Reading a nanobody interface, swap by swap

The target is the CSON012388 protein from Nematocera: MTLDSMALAEKVQAKVHQEYKILAEFKMLQSESIPGLYLIPSAESSFAWFGVIFVRQGLYQDGIFRFLISIPQEFPNTSQPPTVIFQSQVYHPSICPFTGTMDISEAFPKYSSENHLWQIAKYIIYLFEYPDQGKTVNKEAFDAWTENNAEFMAKVKECVKLSIDKLYDPAPTEDKHYIKFDKYDNELHEPVLNEMKNYAEESL

The starting binder is a 116-residue nanobody: QVQLVESGGGLVQPGGRLRLSCAASGFTFEDYSMQWYRQSPGTERELVAAIARFGGITDYGDSVKGRFTISRDNAKTTVYLEMNSLKPEDTATYYCSALYALLLYWGRGTQVTVSS

This is the structural model for those sequences.
């Protein structure tokens, strides 16, 4: 057995361990049964997760916002947290208007083995309920929140409406795990929940 | 096929003006934030200006604030950079970029030279 053969075996085992850790994160998220928030790993890469949040209460109520979670390629051997990136246009003090990135650093300044994606999921919900409690990365939105609440509410209502208007747009990707909605369904979240369950079962 | 094509560069005297344009195709333009970057030989590419997907929100590098204005026309799928009070240190290749979540595209650049 050569040193090159041993190095290759170690790389393969590290990759398998990494994939298992990502699957474990998904199963933990599934078991938390977080209402209104759904995440499904991309069929093309387990490091990119397609997300949808159905905002149930608060200023963003009835919004259906699409996002991505991007897991660092060095996971779990990094202190860099996963990145939350909104594909929907969301007017929010903690969401960058240029990149769509939600800043989660108030809750996750460093990422360790004690941190899990389901905690990030709950934090996303929290920031939609309390939009002033996260780190401000959209100053215009924060200033409107504090000094011109009528303007803030109007722009929030606009982005909520836009999220619904774009819900049935053609998928921007060929990935089979991209979350799609059928405009003839009476219920929006149950098909997404079933897709998450199917992913978990296929991984067993 | 995604394309970003910059135009409007050239040679101009200090204190002069230029208007750069970036014509975009191959993607849903209104879903993307748009940026202008610049780079001189031997330096890092630096952000000049950015315009968000919605709300008219803009941002500028410190060295160009008050002199440059970014704008977009979604109907023409074009982003603009109005450059006023040009200085020799503004000499660079200017690049247009388009960002949507993790998708980032670059143009080929247009040369701006400011010299007397």
């Amino acid at each position: 057995m050569t040193l090159d053969s041993m190095a290759l075996a170690e790389k393969v085992q590290a990759k398998v361990h990494q994939e298992y850790k990502i699957l474990a994160e998904f199963k933990m998220l599934q078991s938390e049964s977080i209402p209104g928030l759904y995440l499904i790993p991309s069929a093309e890469s387990s490091f990119a997760w397609f997300g949808v949040i159905f905002v149930r209460q608060g200023l963003y109520q009835d919004g259906i916002f699409r996002f991505l979670i991007s897991i660092p390629q060095e996971f779990p051997n990094t202190s860099q947290p996963p990145t939350v990136i909104f594909q929907s246009q969301v007017y929010h003090p903690s969401i960058c208007p240029f990149t769509g990135t939600m800043d989660i650093s108030e809750a996750f300044p460093k990422y360790s083995s004690e941190n899990h994606l389901w905690q990030i999921a709950k934090y996303i919900i929290y920031l939609f309920e309390y939009p002033d409690q996260g780190k401000t990365v959209n100053k215009e939105a924060f200033d409107a929140w504090t000094e011109n609440n009528a303007e803030f509410m109007a722009k929030v209502k606009e982005c909520v409406k836009l999220s619904i208007d774009k819900l049935y747009d053609p998928a921007p990707t060929e990935d089979k795990h991209y979350i799609k909605f059928d405009k003839y369904d009476n219920e929006l979240h149950e098909p997404v929940l079933n897709e998450m369950k199917n992913y978990a079962e296929e991984s067993l | 096929q995604v394309q970003l094509v910059e135009s409007g560069g050239g040679l101009v005297q200090p204190g002069g003006r230029l208007r750069l344009s970036c014509a975009a195709s191959g993607f849903t333009f209104e879903d993307y934030s748009m940026q202008w970057y610049r780079q001189s030989p031997g330096t890092e590419r630096e952000l000049v200006a950015a315009i968000a997907r919605f709300g008219g929100i803009t941002d500028y590098g410190d060295s160009v604030k008050g002199r440059f204005t970014i704008s977009r026309d979604n109907a023409k799928t074009t982003v603009y950079l109005e450059m006023n009070s040009l200085k020799p240190e503004d000499t660079a290749t200017y690049y247009c970029s388009a960002l949507y979540a993790l998708l980032l595209y670059w143009g080929r650049g247009t040369q701006v030279t400011v010299s007397s």

The site centers on target loops carrying Q87, Q89, P97, F98 and T99, alongside the strand residues L68 and I85 and the helix residue K166. The binder's CDR1 reaches Q89, F98 and K166, CDR2 covers the stretch from Q87 to F98, and CDR3 meets L68, I85, Q87 and T99. Numbering runs sequentially along each chain, with no antibody scheme, and every swap is in the binder. All structures, gains, losses and ties here are computed estimates, not measurements.

We begin with R53S in CDR2, where the arginine hydrogen-bonds to the backbone of target Q87 and S88 and lies against Q89. Under R53S, predicted affinity goes up sharply, and this becomes the working design. The serine hydrogen-bonds to Q89, while binder F54 gains target P97 and binder Y100 gains target P172. A short polar side chain probably lets the neighboring loops settle closer, even though binder D31 now sits near the like charge of target D169.

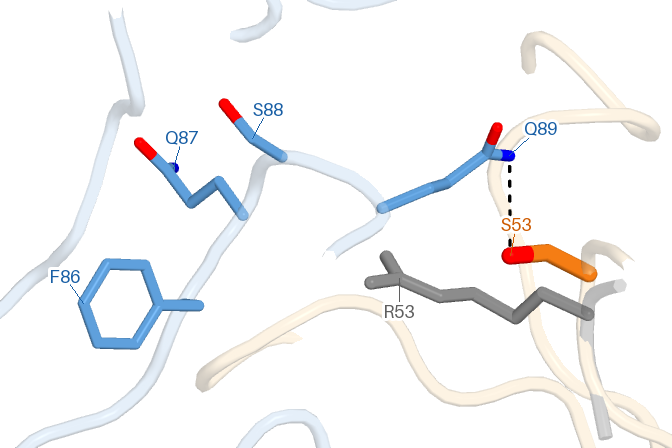
R53S beside target Q87, S88 and Q89, with the old side chain gray, the new one orange and target residues blue. Here and below, any dashes link polar atoms that lie close in one sampled model; the text follows the consensus of the predictions, so the two can differ.

Round two is A50G/T58V in CDR2. A50 rests on target F98, which T58 only grazes. Applied to the working design, the pair is predicted to disfavor binding and is dropped. Both new residues merely brush F98. Losing the alanine's methyl group is a plausible cause, though neither swap is tested alone.

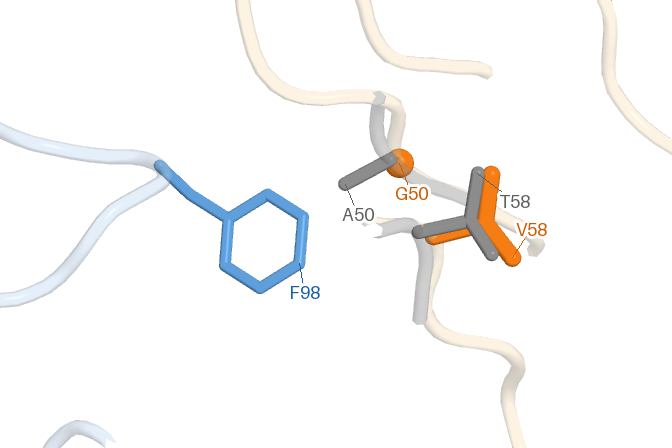
A50G/T58V beside target F98.

Next comes A52S, at a CDR2 alanine that sits against target P97 and F98. Here the swap keeps modelled binding about steady, so alanine stays. Serine holds the same contacts, while binder F54 trades target V90 and P97 for E158, C159 and L162. There seems to be room for a hydroxyl, but no reward for it.

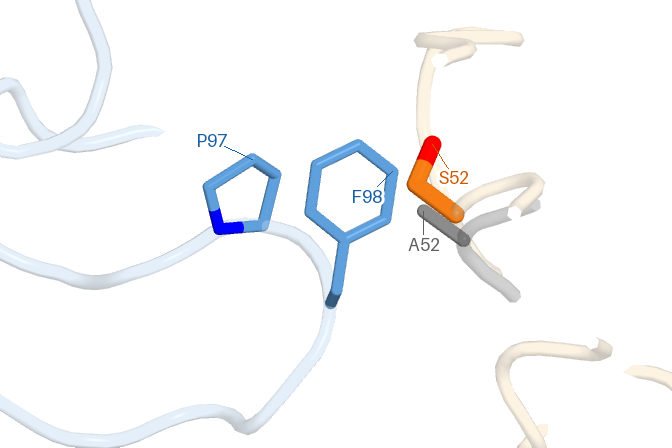
A52S beside target P97 and F98.

D31Y/A52I changes that alanine again, together with the CDR1 aspartate that forms a salt bridge to target K166 and lies near D169. The prediction is a large regression from the working design. The variant has no reliable placement on the target, so we cannot read its contacts. The missing charge, crowding at position 52, or both could be responsible.

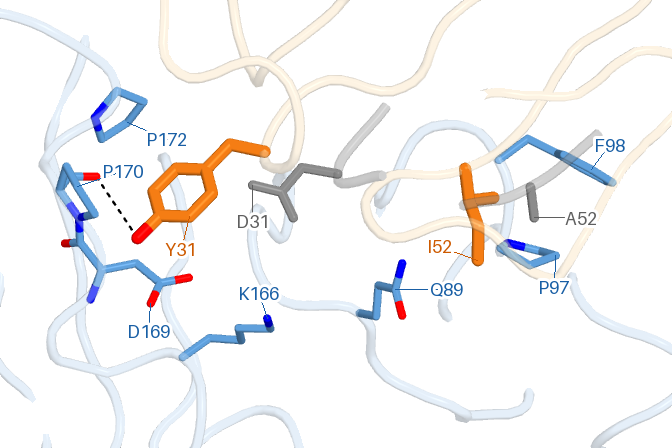
D31Y/A52I with target P97, F98, K166 and D169.

Round five moves to CDR3 with Y100L. The tyrosine leans on target Q87 and P172. Under this swap, expected affinity falls steeply, and tyrosine stays. Leucine finds no lasting contact, and a new backbone hydrogen bond from binder D31 to target Q89 does not compensate. A flat ring likely spans this surface in a way a shorter, branched chain cannot.

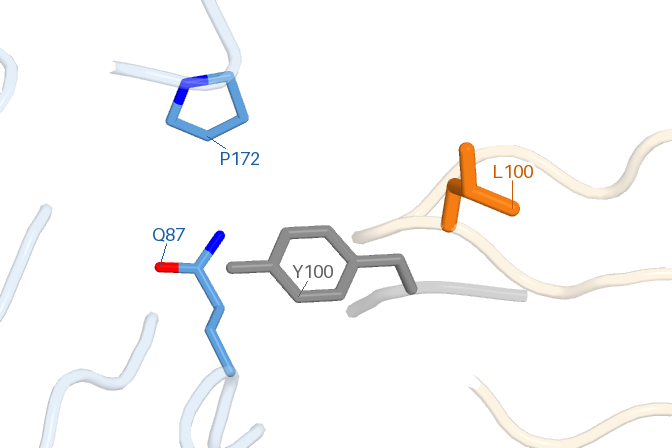
Y100L beside target Q87 and P172.

In S53L/T58F, the serine starts out hydrogen-bonded to target Q89, and the threonine at the edge of F98. Applied together, the swaps strongly disfavor binding in the model, and neither is kept. Leucine touches Q89 without the hydrogen bond, and the new phenylalanine hardly reaches F98. Binder F54, I57 and Y100 lose target P97, F98 and P172 respectively. Bulk at 53 may be displacing the loops, although T58F could contribute.

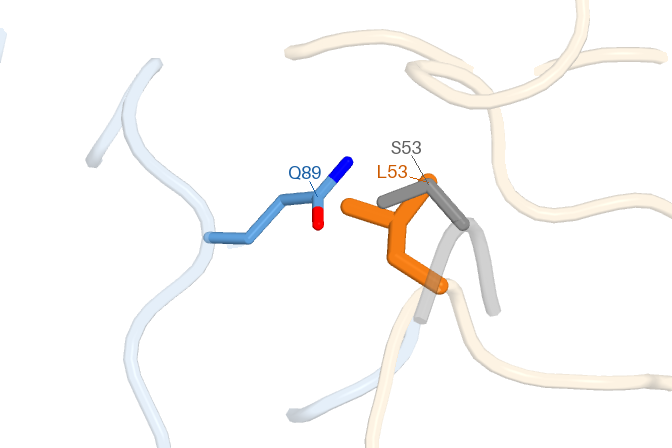
S53L beside target Q89.

Round seven, A52S/S53R, replaces the alanine on target P97 and F98 and the serine bonded to Q89. Here the pair greatly lowers predicted binding and is set aside. Arginine hydrogen-bonds to the backbone of target F86, Q87 and S88, and binder F54 shifts as it did with A52S alone. Since that swap was neutral, arginine is the likely cause, in agreement with round one. Extra hydrogen bonds need not mean a better fit.

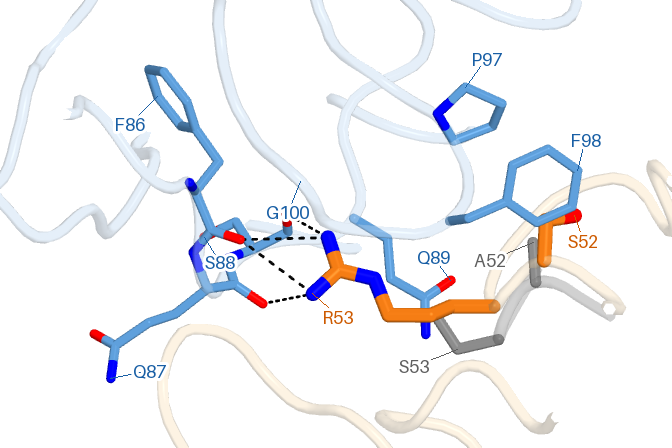
A52S/S53R with target F86 through Q89, P97 and F98.

Back in CDR3, we have Y100F/A101V. The tyrosine contacts target Q87 and P172, while the alanine only skims L68, I85, Q87 and T99. The computed result is an improvement, and the pair joins the working design. Phenylalanine preserves the ring's contacts, and valine now presses against L68, I85 and Q87. Better filling of this largely nonpolar patch is a reasonable explanation, but we cannot divide the credit between the swaps.

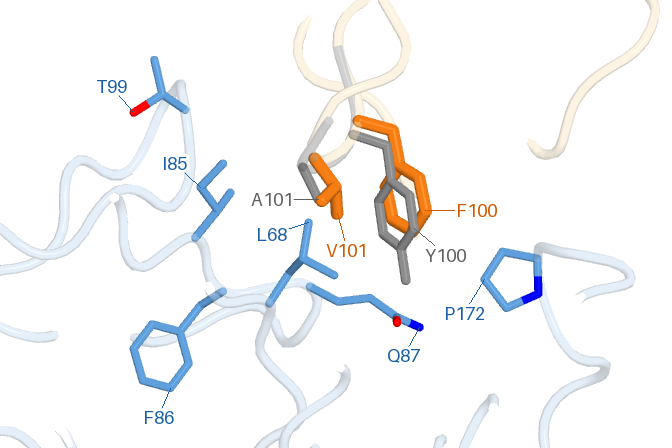
Y100F/A101V with target L68, I85, Q87 and P172.

A52L/L99P alters the alanine against target P97 and F98 and the CDR3 leucine against target T99. Under these swaps, predicted affinity drops a long way, and both are discarded. No dependable bound arrangement emerges. Leucine may be too big for position 52, and proline may distort CDR3 by restricting its backbone.

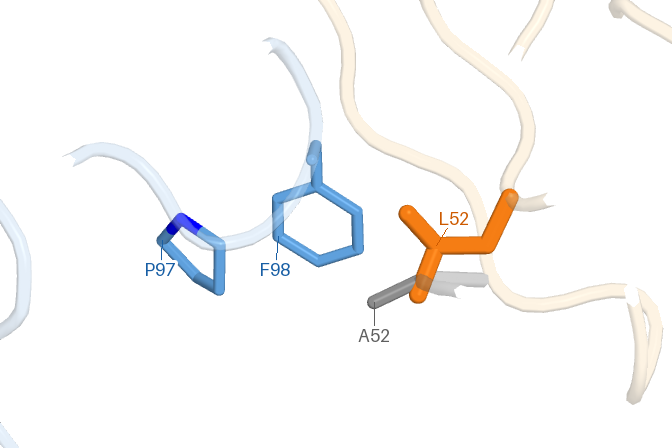
A52L beside target P97 and F98.

Round ten, A52L/F100L, changes the same alanine along with the ring on target Q87 and P172. Applied to the working design, it is expected to disfavor binding heavily and is not kept. Again the binder's placement is uncertain. Leucine at 100 has already fared poorly alone, so this result cannot establish the cost of A52L.

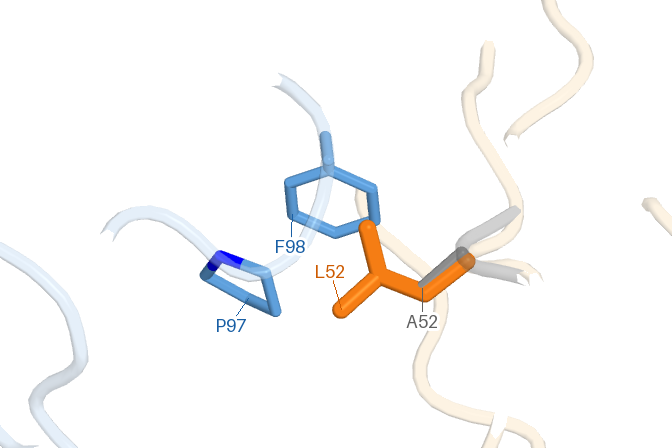
A52L beside target P97 and F98, with the variant overlaid on the earlier design's pose.

V101R replaces the valine nestled against target L68, I85 and Q87. Here the swap lowers modelled binding by a wide margin, so valine stays. Arginine retains only Q87, and binder F100 loses target P172. A long, charged side chain appears poorly matched to the hydrocarbon surface of L68 and I85.

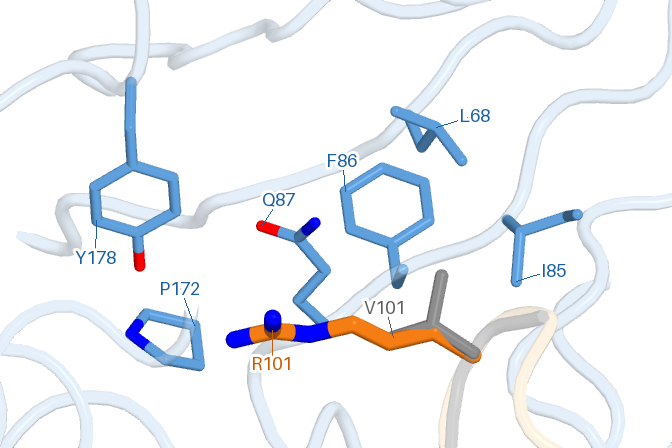
V101R with target L68, I85, Q87 and P172.

Round twelve is I57Y, at a CDR2 isoleucine lying on target P97 and F98. The prediction is an improvement on the working design, and we carry it forward. Tyrosine keeps those contacts, extends to target N138 and E140, and hydrogen-bonds to N138. Its advantage probably comes from pairing a ring for the nonpolar surface with a polar tip for the rim beyond.

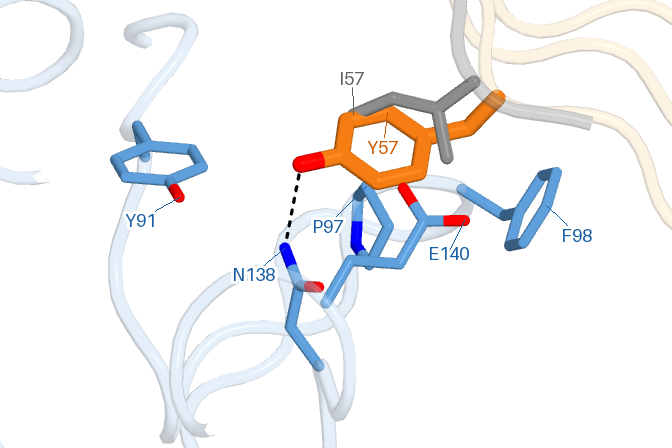
I57Y with target P97, F98, N138 and E140.

A50W/Y57L changes that tyrosine and the alanine resting on target F98. Under the pair, computed affinity goes down substantially, and the working design stands. Tryptophan touches target F98 and T99, but leucine falls short of N138 and E140, and binder A52 and F54 both lose target P97. The large indole may wedge the surfaces apart, though its effect is entangled with the loss of tyrosine.

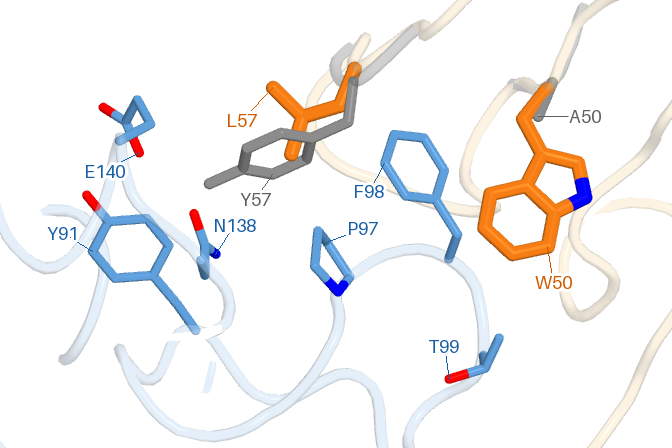
A50W/Y57L with target P97, F98, T99, N138 and E140.

In E30S/Y57V, the CDR1 glutamate makes a backbone hydrogen bond to target Q89, and the tyrosine again spans from P97 to E140. Applied together, the swaps disfavor predicted binding and are dropped. Serine preserves the backbone bond. Valine keeps P97 and F98 but misses N138 and E140, and binder F54 loses target P97. Shorter reach at 57 is the likelier cause, although E30S is not isolated.

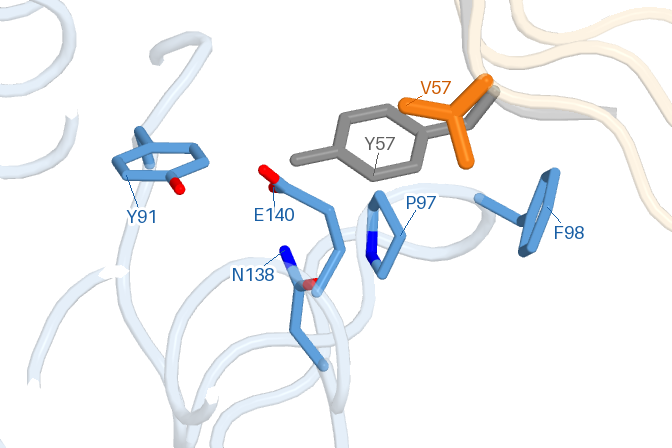
Y57V with target P97, F98, N138 and E140.

Round fifteen is D59M, at a CDR2 aspartate touching target F98. Here the swap leaves expected binding roughly unchanged, and aspartate stays. Methionine touches the same ring, and the contacts do not explain why a more hydrophobic partner gains nothing.

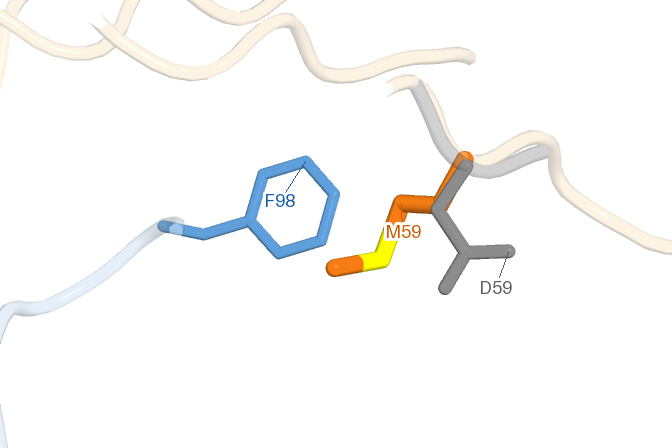
D59M beside target F98.

The best design overall carries R53S/I57Y/Y100F/A101V. It is predicted to bind far better than the start, with a confidently modelled interface. Its sequence is: QVQLVESGGGLVQPGGRLRLSCAASGFTFEDYSMQWYRQSPGTERELVAAIASFGGYTDYGDSVKGRFTISRDNAKTTVYLEMNSLKPEDTATYYCSALFVLLLYWGRGTQVTVSS

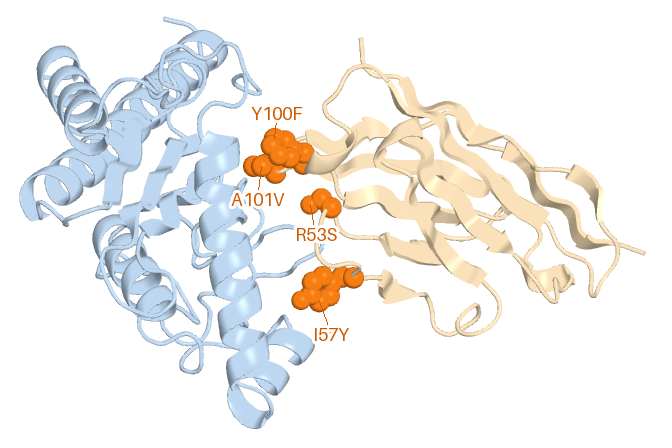
The final complex, with the target pale blue, the binder pale orange and the side chains that differ from the start as orange spheres.

What does this target want? The predictions favor a close fit around its P97 and F98, supplied by small binder residues at 33, 50 and 52, phenylalanine at 54, and a tyrosine at 57 that also reaches target N138. At binder position 53, they favor a small hydrogen-bonding partner for target Q89. In CDR3, they favor an aromatic ring at 100 against target Q87 and P172, and valine at 101 beside L102 to cover target L68 and I85. The salt bridge from binder D31 to target K166 persists, though its worth is never tested alone.

The clearest things to avoid, by these predictions, are arginine at 53 or 101 and leucine at 100. Paired swaps also caution against bulk at 50, 52 or 53, glycine at 50, proline at 99 and shorter aliphatic side chains at 57.